Designing a minibinder against a bacterial plasmid stabilization protein

The target is a bacterial plasmid stabilization protein: MNIKDIILLDDVVIDLKIAEEFYEKQNKGLGNYFRDTIISDIESLWLYAGIHNKIFKNIYRLLSKRFPYAIYYKKINI

The starting binder is: MLQVLVKPRPPGDDDDDDDADAANLRSYRFVDPRMDEYIEALENPDARGYRFSRNGESLREALSAAIDAAAQ

Predicted structure:
Amino acid sequence: MNIKDIILLDDVVIDLKIAEEFYEKQNKGLGNYFRDTIISDIESLWLYAGIHNKIFKNIYRLLSKRFPYAIYYKKINI
Amino acid sequence: MLQVLVKPRPPGDDDDDDDADAANLRSYRFVDPRMDEYIEALENPDARGYRFSRNGESLREALSAAIDAAAQ
Repeated sequence: MNIKDIILLDDVVIDLKIAEEFYEKQNKGLGNYFRDTIISDIESLWLYAGIHNKIFKNIYRLLSKRFPYAIYYKKINI
Repeated sequence: MLQVLVKPRPPGDDDDDDDADAANLRSYRFVDPRMDEYIEALENPDARGYRFSRNGESLREALSAAIDAAAQ
């Protein structure tokens, strides 16, 4: 069954903005690279939700390969 | 449906941490306060967020726009 909805909790936008600004200060263009990487990881959940390491009940952790960030998500089966 | 958080990883999260305390570090992982915070947030019935439907607005475009608006 395909995932029909993704809900990004309020902190996601704020956390991504702060991290993007941090990386952009280090190198021009690095902020955009961070944003694109994390968004691509989130988008991959449309197809791959459920295959990542389960950390607690129906909560999983997707580790970014390029940045020291993780995507935590709760899979709710309907 | 997925509820999603994005958070920084703690230092040494690749299991190559200082091996002198590996046994003690393993005991903290299922009681790690940051992990409990993330689990609590994902299970919070009052949590607010940005909803994206699979066949609706593009998540990439909408999320990028939200981040850009916050930078303005």

All structures and binding effects described here are computed, not measured.

The first round changes binder lysine 7 to tyrosine and arginine 9 to phenylalanine. Lys7 forms salt bridges with target Asp11 and Asp15, while Arg9 hydrogen-bonds to the target's Phe67 backbone. Good or bad for binding? Bad, by prediction, so the starting design remains the parent, the design on which mutations are tried. Both positions keep their backbone pairing but lose those polar contacts, which probably explains the decline.

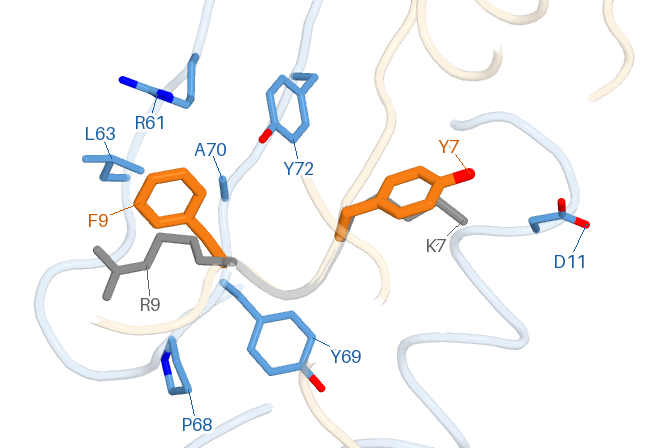
Lysine 7 to tyrosine and arginine 9 to phenylalanine, with old side chains gray, new ones orange, and target residues, including Asp11 and Arg61, blue. Only one of the repeated predictions is pictured each time, with dashes for its possible hydrogen bonds; a bond that most other predictions lack is treated as absent in the text.

Next come leucine 5 to glutamine and alanine 70 to glutamine. Leu5 touches target Leu9, and Ala70 touches target Lys17. Does the binder attach better afterward? No, it is predicted to attach less well. Both contacts survive and Gln70 also reaches target Val13, so the contacts offer no clear explanation.

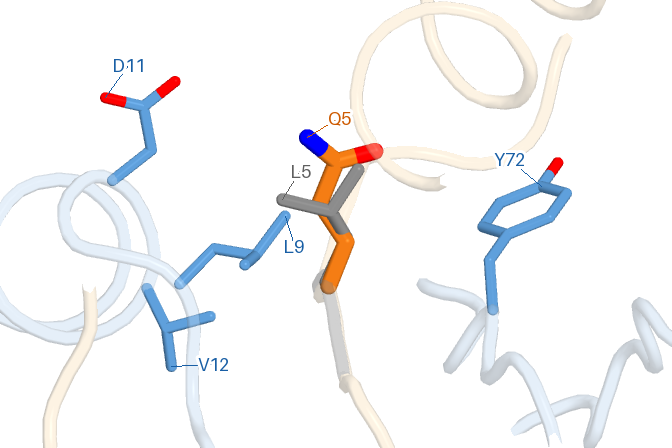
Leucine 5 to glutamine, near target Leu9 and Tyr72.

Binder Leu2 nestles among target Ile3, Ile6, Leu45 and Tyr73, and binder Phe52 rests against target Leu8. Does changing leucine 2 to glutamate and phenylalanine 52 to arginine raise, lower or preserve binding? It lowers predicted binding. Glu2 loses target Ile6 and Leu45. Arg52 gains a salt bridge to target Asp5, but its strand loses backbone bonds. Charges probably suit these hydrophobic sites poorly, though neither mutation is tested alone.

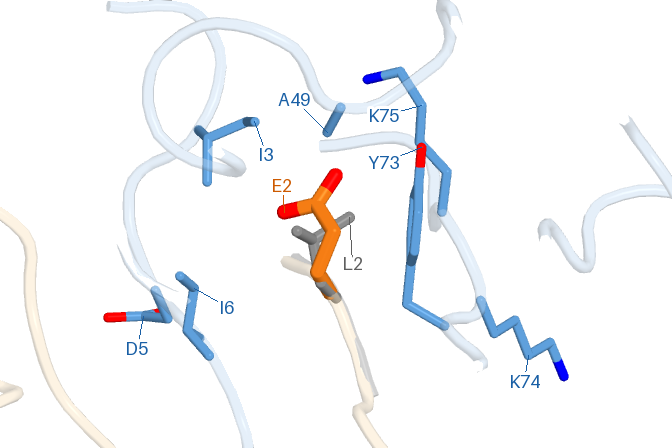
Leucine 2 to glutamate, near target Ile3, Ile6 and Tyr73.

How does affinity change with alanine 41 to aspartate, which grazes target Leu9 in the parent, and phenylalanine 52 to methionine, at the contact with target Leu8? Predicted affinity holds about steady, and the parent stays. Met52 keeps that contact and the backbone bond to target Ile6, suggesting that a flexible hydrophobic chain can replace the ring. Asp41 lies near the like-charged target Asp11.

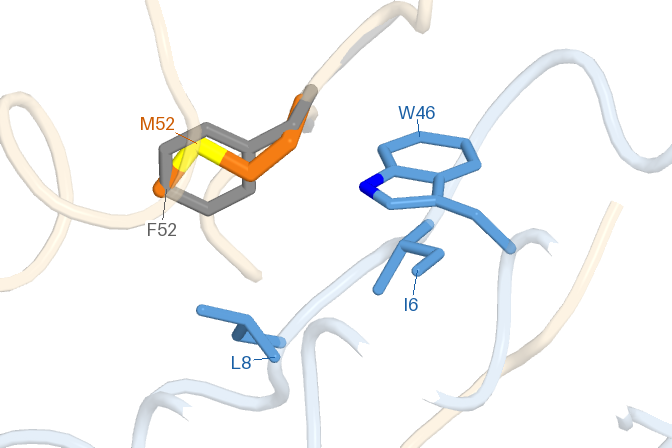
Phenylalanine 52 to methionine, near target Ile6, Leu8 and Trp46.

Binder Pro10 sits in a loop without lasting target contact. Would binding suffer on changing proline 10 to leucine? No, it is expected to hold steady, and the mutation is not kept. Leu10 only brushes target Tyr72, probably burying too little surface to matter.

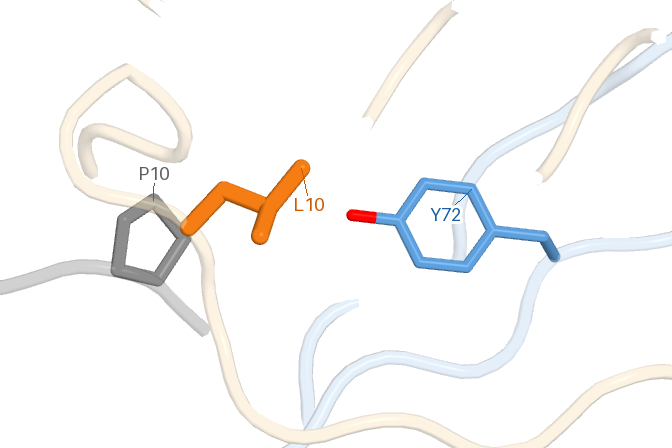
Proline 10 to leucine, near target Tyr72.

Binder Gln3 pairs with the backbone of target Lys74 and touches Ile76 on the same strand, while Phe30, in the binder's first helix, makes no regular target contact. Are glutamine 3 to arginine and phenylalanine 30 to leucine good or bad for binding? Good, by prediction, and both enter the parent. Arg3 keeps the old contacts despite the nearby positive charge of target Lys74, and Leu30 stays off the interface. The contacts leave the gain unexplained.

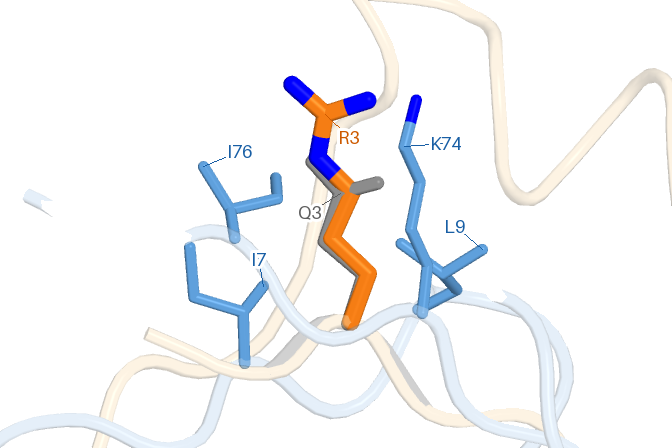
Glutamine 3 to arginine, near target Lys74 and Ile76.

Binder Phe52 and Leu63 both touch target Leu8, and the leucine also meets target Ile39. Does the binder attach better with phenylalanine 52 to tryptophan and leucine 63 to isoleucine? No, its modelled attachment is weaker. Both keep their partners, but binder Leu59 loses target Ile6. A larger ring or a differently branched chain may unsettle the surrounding fit.

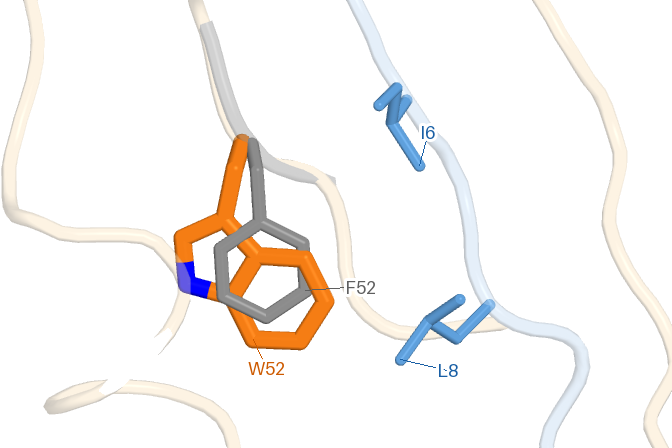
Phenylalanine 52 to tryptophan, near target Ile6 and Leu8.

Arg9, just past the binder's first strand, lies against target Leu63, Pro68, Tyr69 and Ala70. Does arginine 9 to aspartate raise, lower or preserve binding? It lowers predicted binding. Asp9 gains a salt bridge to target Arg61 and a hydrogen bond to target Tyr72, but binder Asp13 loses its own bridge to that arginine. The new acid may merely displace an existing partner.

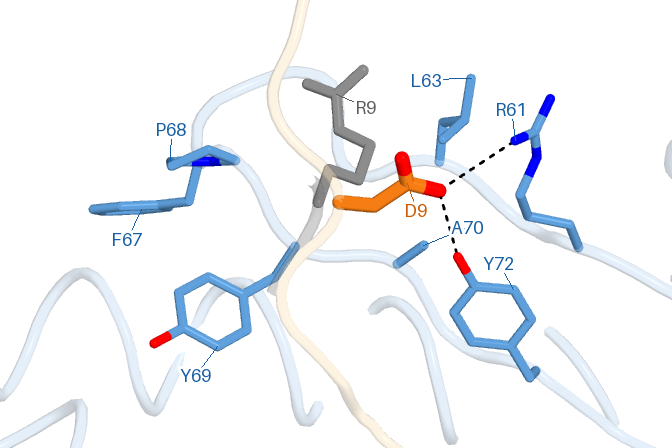
Arginine 9 to aspartate, near target Arg61, Leu63 and Tyr72.

Binder Asp14, in an acidic loop, has no stable partner, and Ala71, near the binder's end, grazes target Lys17. What happens to affinity with aspartate 14 to glutamate and alanine 71 to leucine? Predicted affinity rises, and both are carried forward. Leu71 reaches target Ile14, while target Arg61 gains a backbone-mediated hydrogen bond with binder Glu14 and a salt bridge with binder Asp16. Better loop anchoring, added hydrophobic contact or both could be responsible.

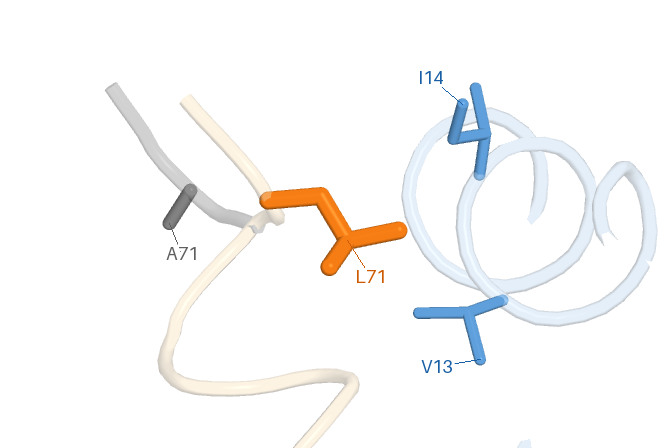
Alanine 71 to leucine, near target Val13 and Ile14, with the old binder overlaid on the new pose.

Ser53, on the binder's second strand, hydrogen-bonds to target Asp5. Would binding suffer with serine 53 to asparagine? No, computed binding stays about the same, and the parent is retained. Asn53 bonds to the same aspartate, so either small polar side chain seems adequate.

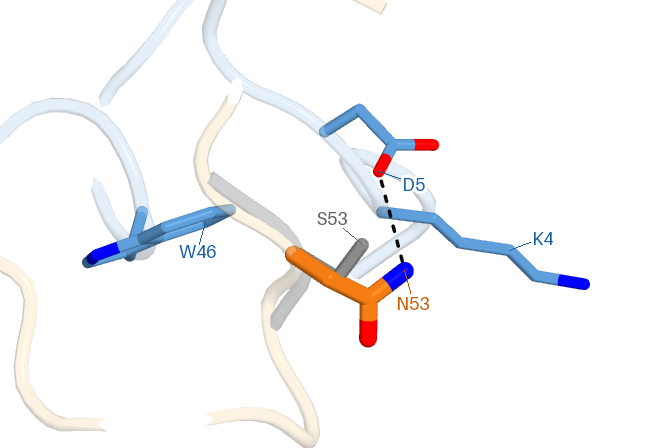
Serine 53 to asparagine, near target Lys4, Asp5 and Trp46.

In the binder's third helix, Ala66 touches target Val13, and Ile67 lies against target Leu16, Lys17 and Arg35. Are alanine 66 to lysine and isoleucine 67 to glutamine good or bad for binding? Very bad, by prediction. Lys66 keeps its contact, and Gln67 bonds to the backbone of target Val13 but loses target Leu16 and Arg35. A hydrogen bond may be a poor trade for that packing, although the lysine could share the blame.

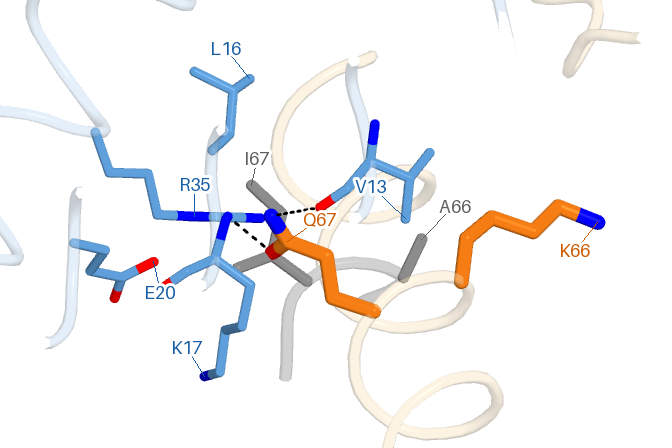
Alanine 66 to lysine and isoleucine 67 to glutamine, near target Val13, Leu16 and Arg35.

Pro8 ends the binder's first strand against target Tyr69. Does the binder attach better after changing proline 8 to arginine? No, it is predicted to attach about as before, and proline stays. Arg8 touches the same tyrosine and finds no salt bridge, so its charge apparently adds little.

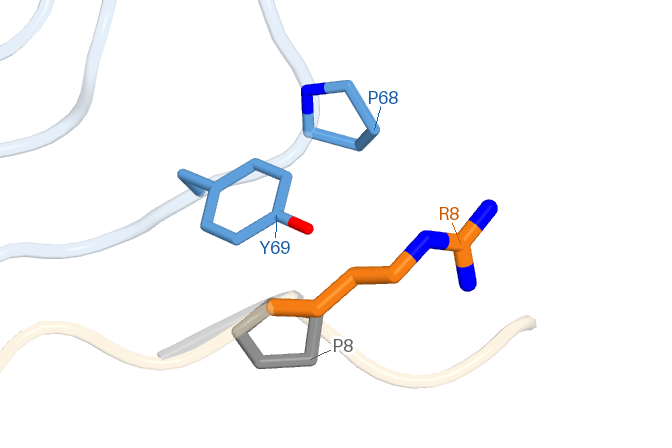
Proline 8 to arginine, near target Pro68 and Tyr69.

Ala23, in a binder loop, only skims target Lys54 and Ile55. How does affinity respond to alanine 23 to glutamate? Predicted affinity rises, and the mutation joins the parent. Glu23 rests against target Lys54 and hydrogen-bonds to the backbone of target Lys57. Its length and negative charge probably suit this lysine-rich loop.

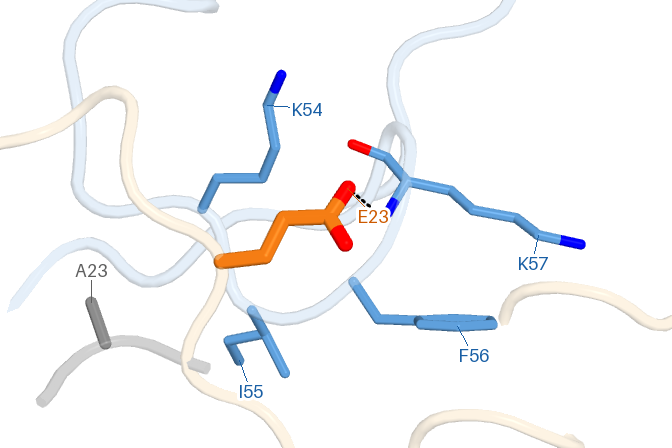
Alanine 23 to glutamate, near target Lys54 and Lys57, with the old binder overlaid on the new pose.

Binder Tyr28 hydrogen-bonds to target Asn53 and touches target Ile55 and Arg61, while binder Leu71 now rests on target Lys17. Would binding suffer with tyrosine 28 to histidine and leucine 71 to isoleucine? No, it is expected to hold steady, and neither is kept. Ile71 only grazes target Ile14. His28 keeps the packing but loses the hydrogen bond, perhaps offset by a new one between binder Asp17 and target Asn53.

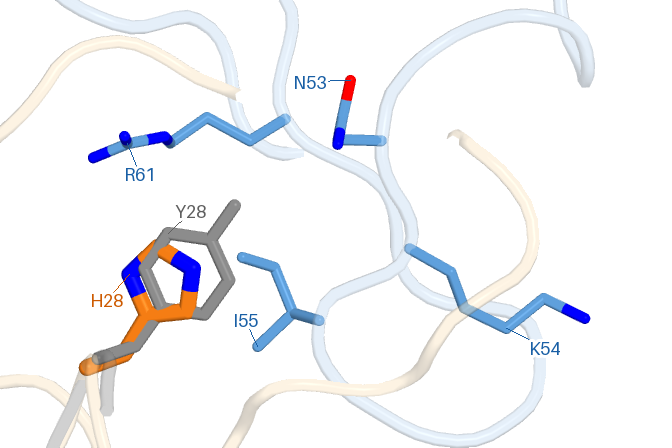
Tyrosine 28 to histidine, near target Asn53, Ile55 and Arg61.

Binder Asp16 forms a salt bridge with target Arg61, and binder Leu63 spans target Leu8 and Ile39. Are aspartate 16 to histidine and leucine 63 to asparagine good or bad for binding? Bad, with a large predicted loss. His16 gives up the bridge, and Asn63 no longer reaches target Leu8. Lost charge pairing and a polar group in a hydrophobic patch are both plausible causes.

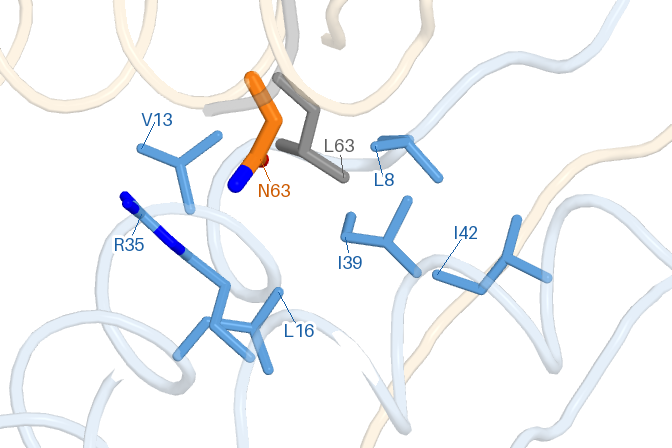
Leucine 63 to asparagine, near target Leu8 and Ile39.

Binder Asp19 brushes target Asn53, and binder Leu71 touches target Lys17. Do aspartate 19 to arginine and leucine 71 to methionine raise, lower or preserve binding? They lower computed binding. Arg19 remains marginal, Met71 only skims the lysine, and binder Glu14 loses its bond to target Arg61. A less acidic loop or a looser end may be the cause.

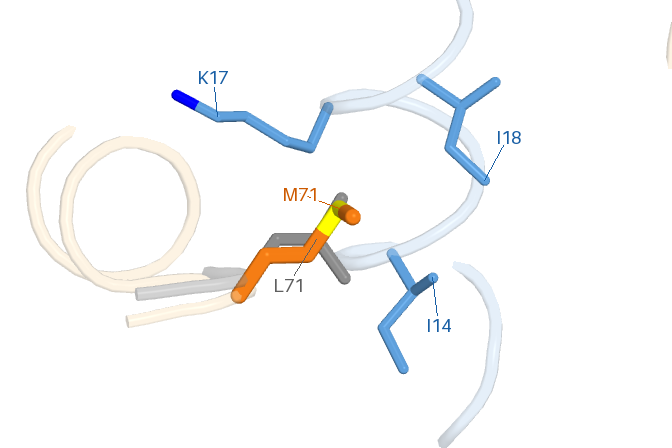
Leucine 71 to methionine, near target Ile14, Lys17 and Ile18.

Binder Asp17 lightly contacts target Asn53, while Leu42, in the binder's second helix, sits against target Ile59, Tyr72 and Tyr73. How does affinity change with aspartate 17 to asparagine and leucine 42 to histidine? Predicted affinity falls sharply. Asn17 stays peripheral, and His42 keeps its neighbors and even bonds to the backbone of target Tyr72. These contacts do not explain the drop, though burying a polar ring could be costly.

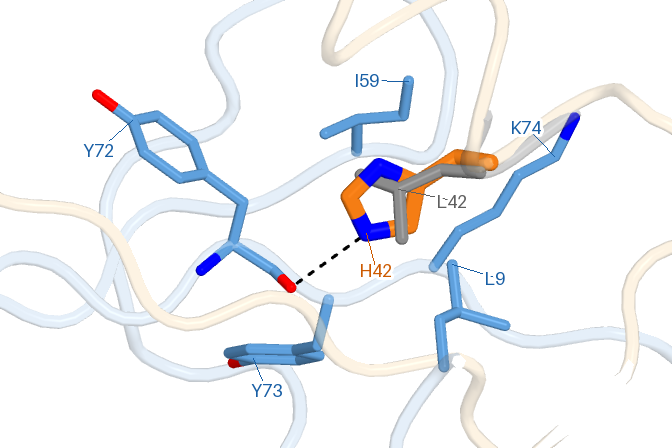
Leucine 42 to histidine, near target Ile59, Tyr72 and Tyr73.

Binder Arg9 touches target Leu63, Pro68 and Tyr69, close to the positive target Arg61. Would binding suffer with arginine 9 to phenylalanine alone? Yes, predicted binding suffers greatly. Phe9 settles against target Arg61, which loses its bonds to binder Asp13 and Glu14. Like aspartate at this position, the ring seems to disturb the acidic loop's hold on that arginine.

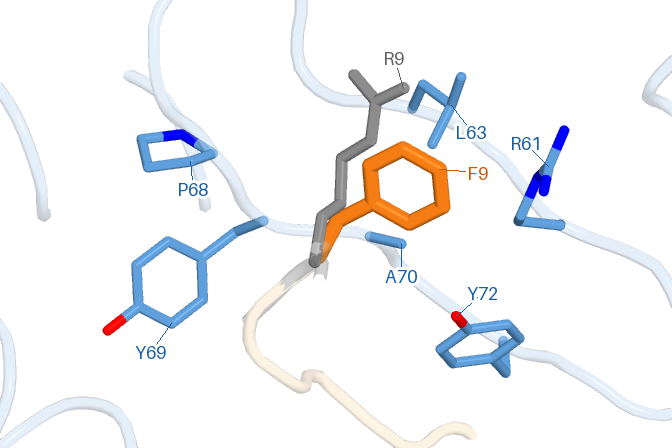
Arginine 9 to phenylalanine, near target Arg61, Leu63 and Tyr69.

Binder Leu2 occupies its hydrophobic pocket on the target, and binder Leu71 touches target Lys17. Does the binder attach better with leucine 2 to phenylalanine and leucine 71 to phenylalanine? No, it is predicted to attach less well. Phe2 loses target Ile3, Ile6, Leu45 and Tyr73, suggesting that the ring does not fit, and Phe71 finds no lasting partner. Either loss could contribute.

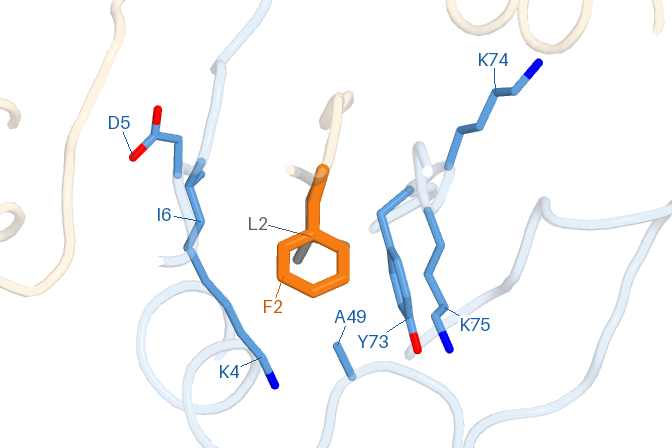
Leucine 2 to phenylalanine, near target Ile6, Ala49 and Tyr73.

The best design carries glutamine 3 to arginine, aspartate 14 to glutamate, alanine 23 to glutamate, phenylalanine 30 to leucine and alanine 71 to leucine. It is predicted to bind far better than the starting binder, with a confidently modelled interface.

Its sequence is: MLRVLVKPRPPGDEDDDDDADAENLRSYRLVDPRMDEYIEALENPDARGYRFSRNGESLREALSAAIDAALQ

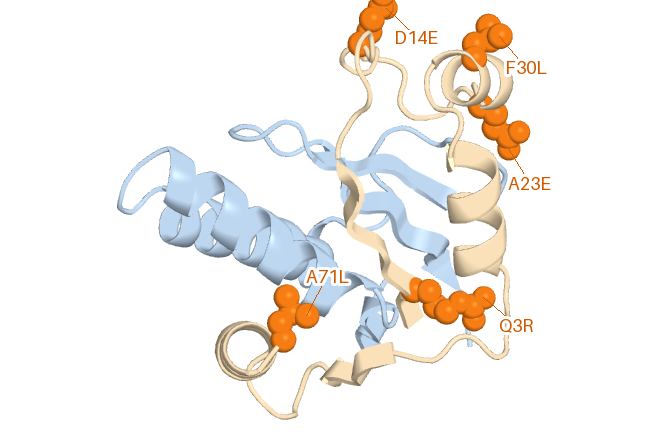
The final complex, with the target pale blue, the binder pale orange and the mutated side chains as orange spheres.

Against this target, the predictions favor a binder whose strands pair with the target's backbone, supported by well-fitted hydrophobic side chains: leucine at binder positions 2, 5, 42 and 63, isoleucine at 67, and phenylalanine or methionine at 52. These preferences come from paired mutations, so their individual weights are uncertain.

Around that core, the predictions favor binder Lys7 facing target Asp11 and Asp15, arginine at binder position 9, an acidic loop around target Arg61, and binder Glu23 beside target Lys54 and Lys57. Binder positions 8, 10 and 53 tolerate the substitutions tried, and 71 accepts leucine or isoleucine. The predictions disfavor polar or charged groups at the hydrophobic anchors, bulkier rings at binder positions 2 and 52, and replacements at position 9 that separate target Arg61 from its acidic partners.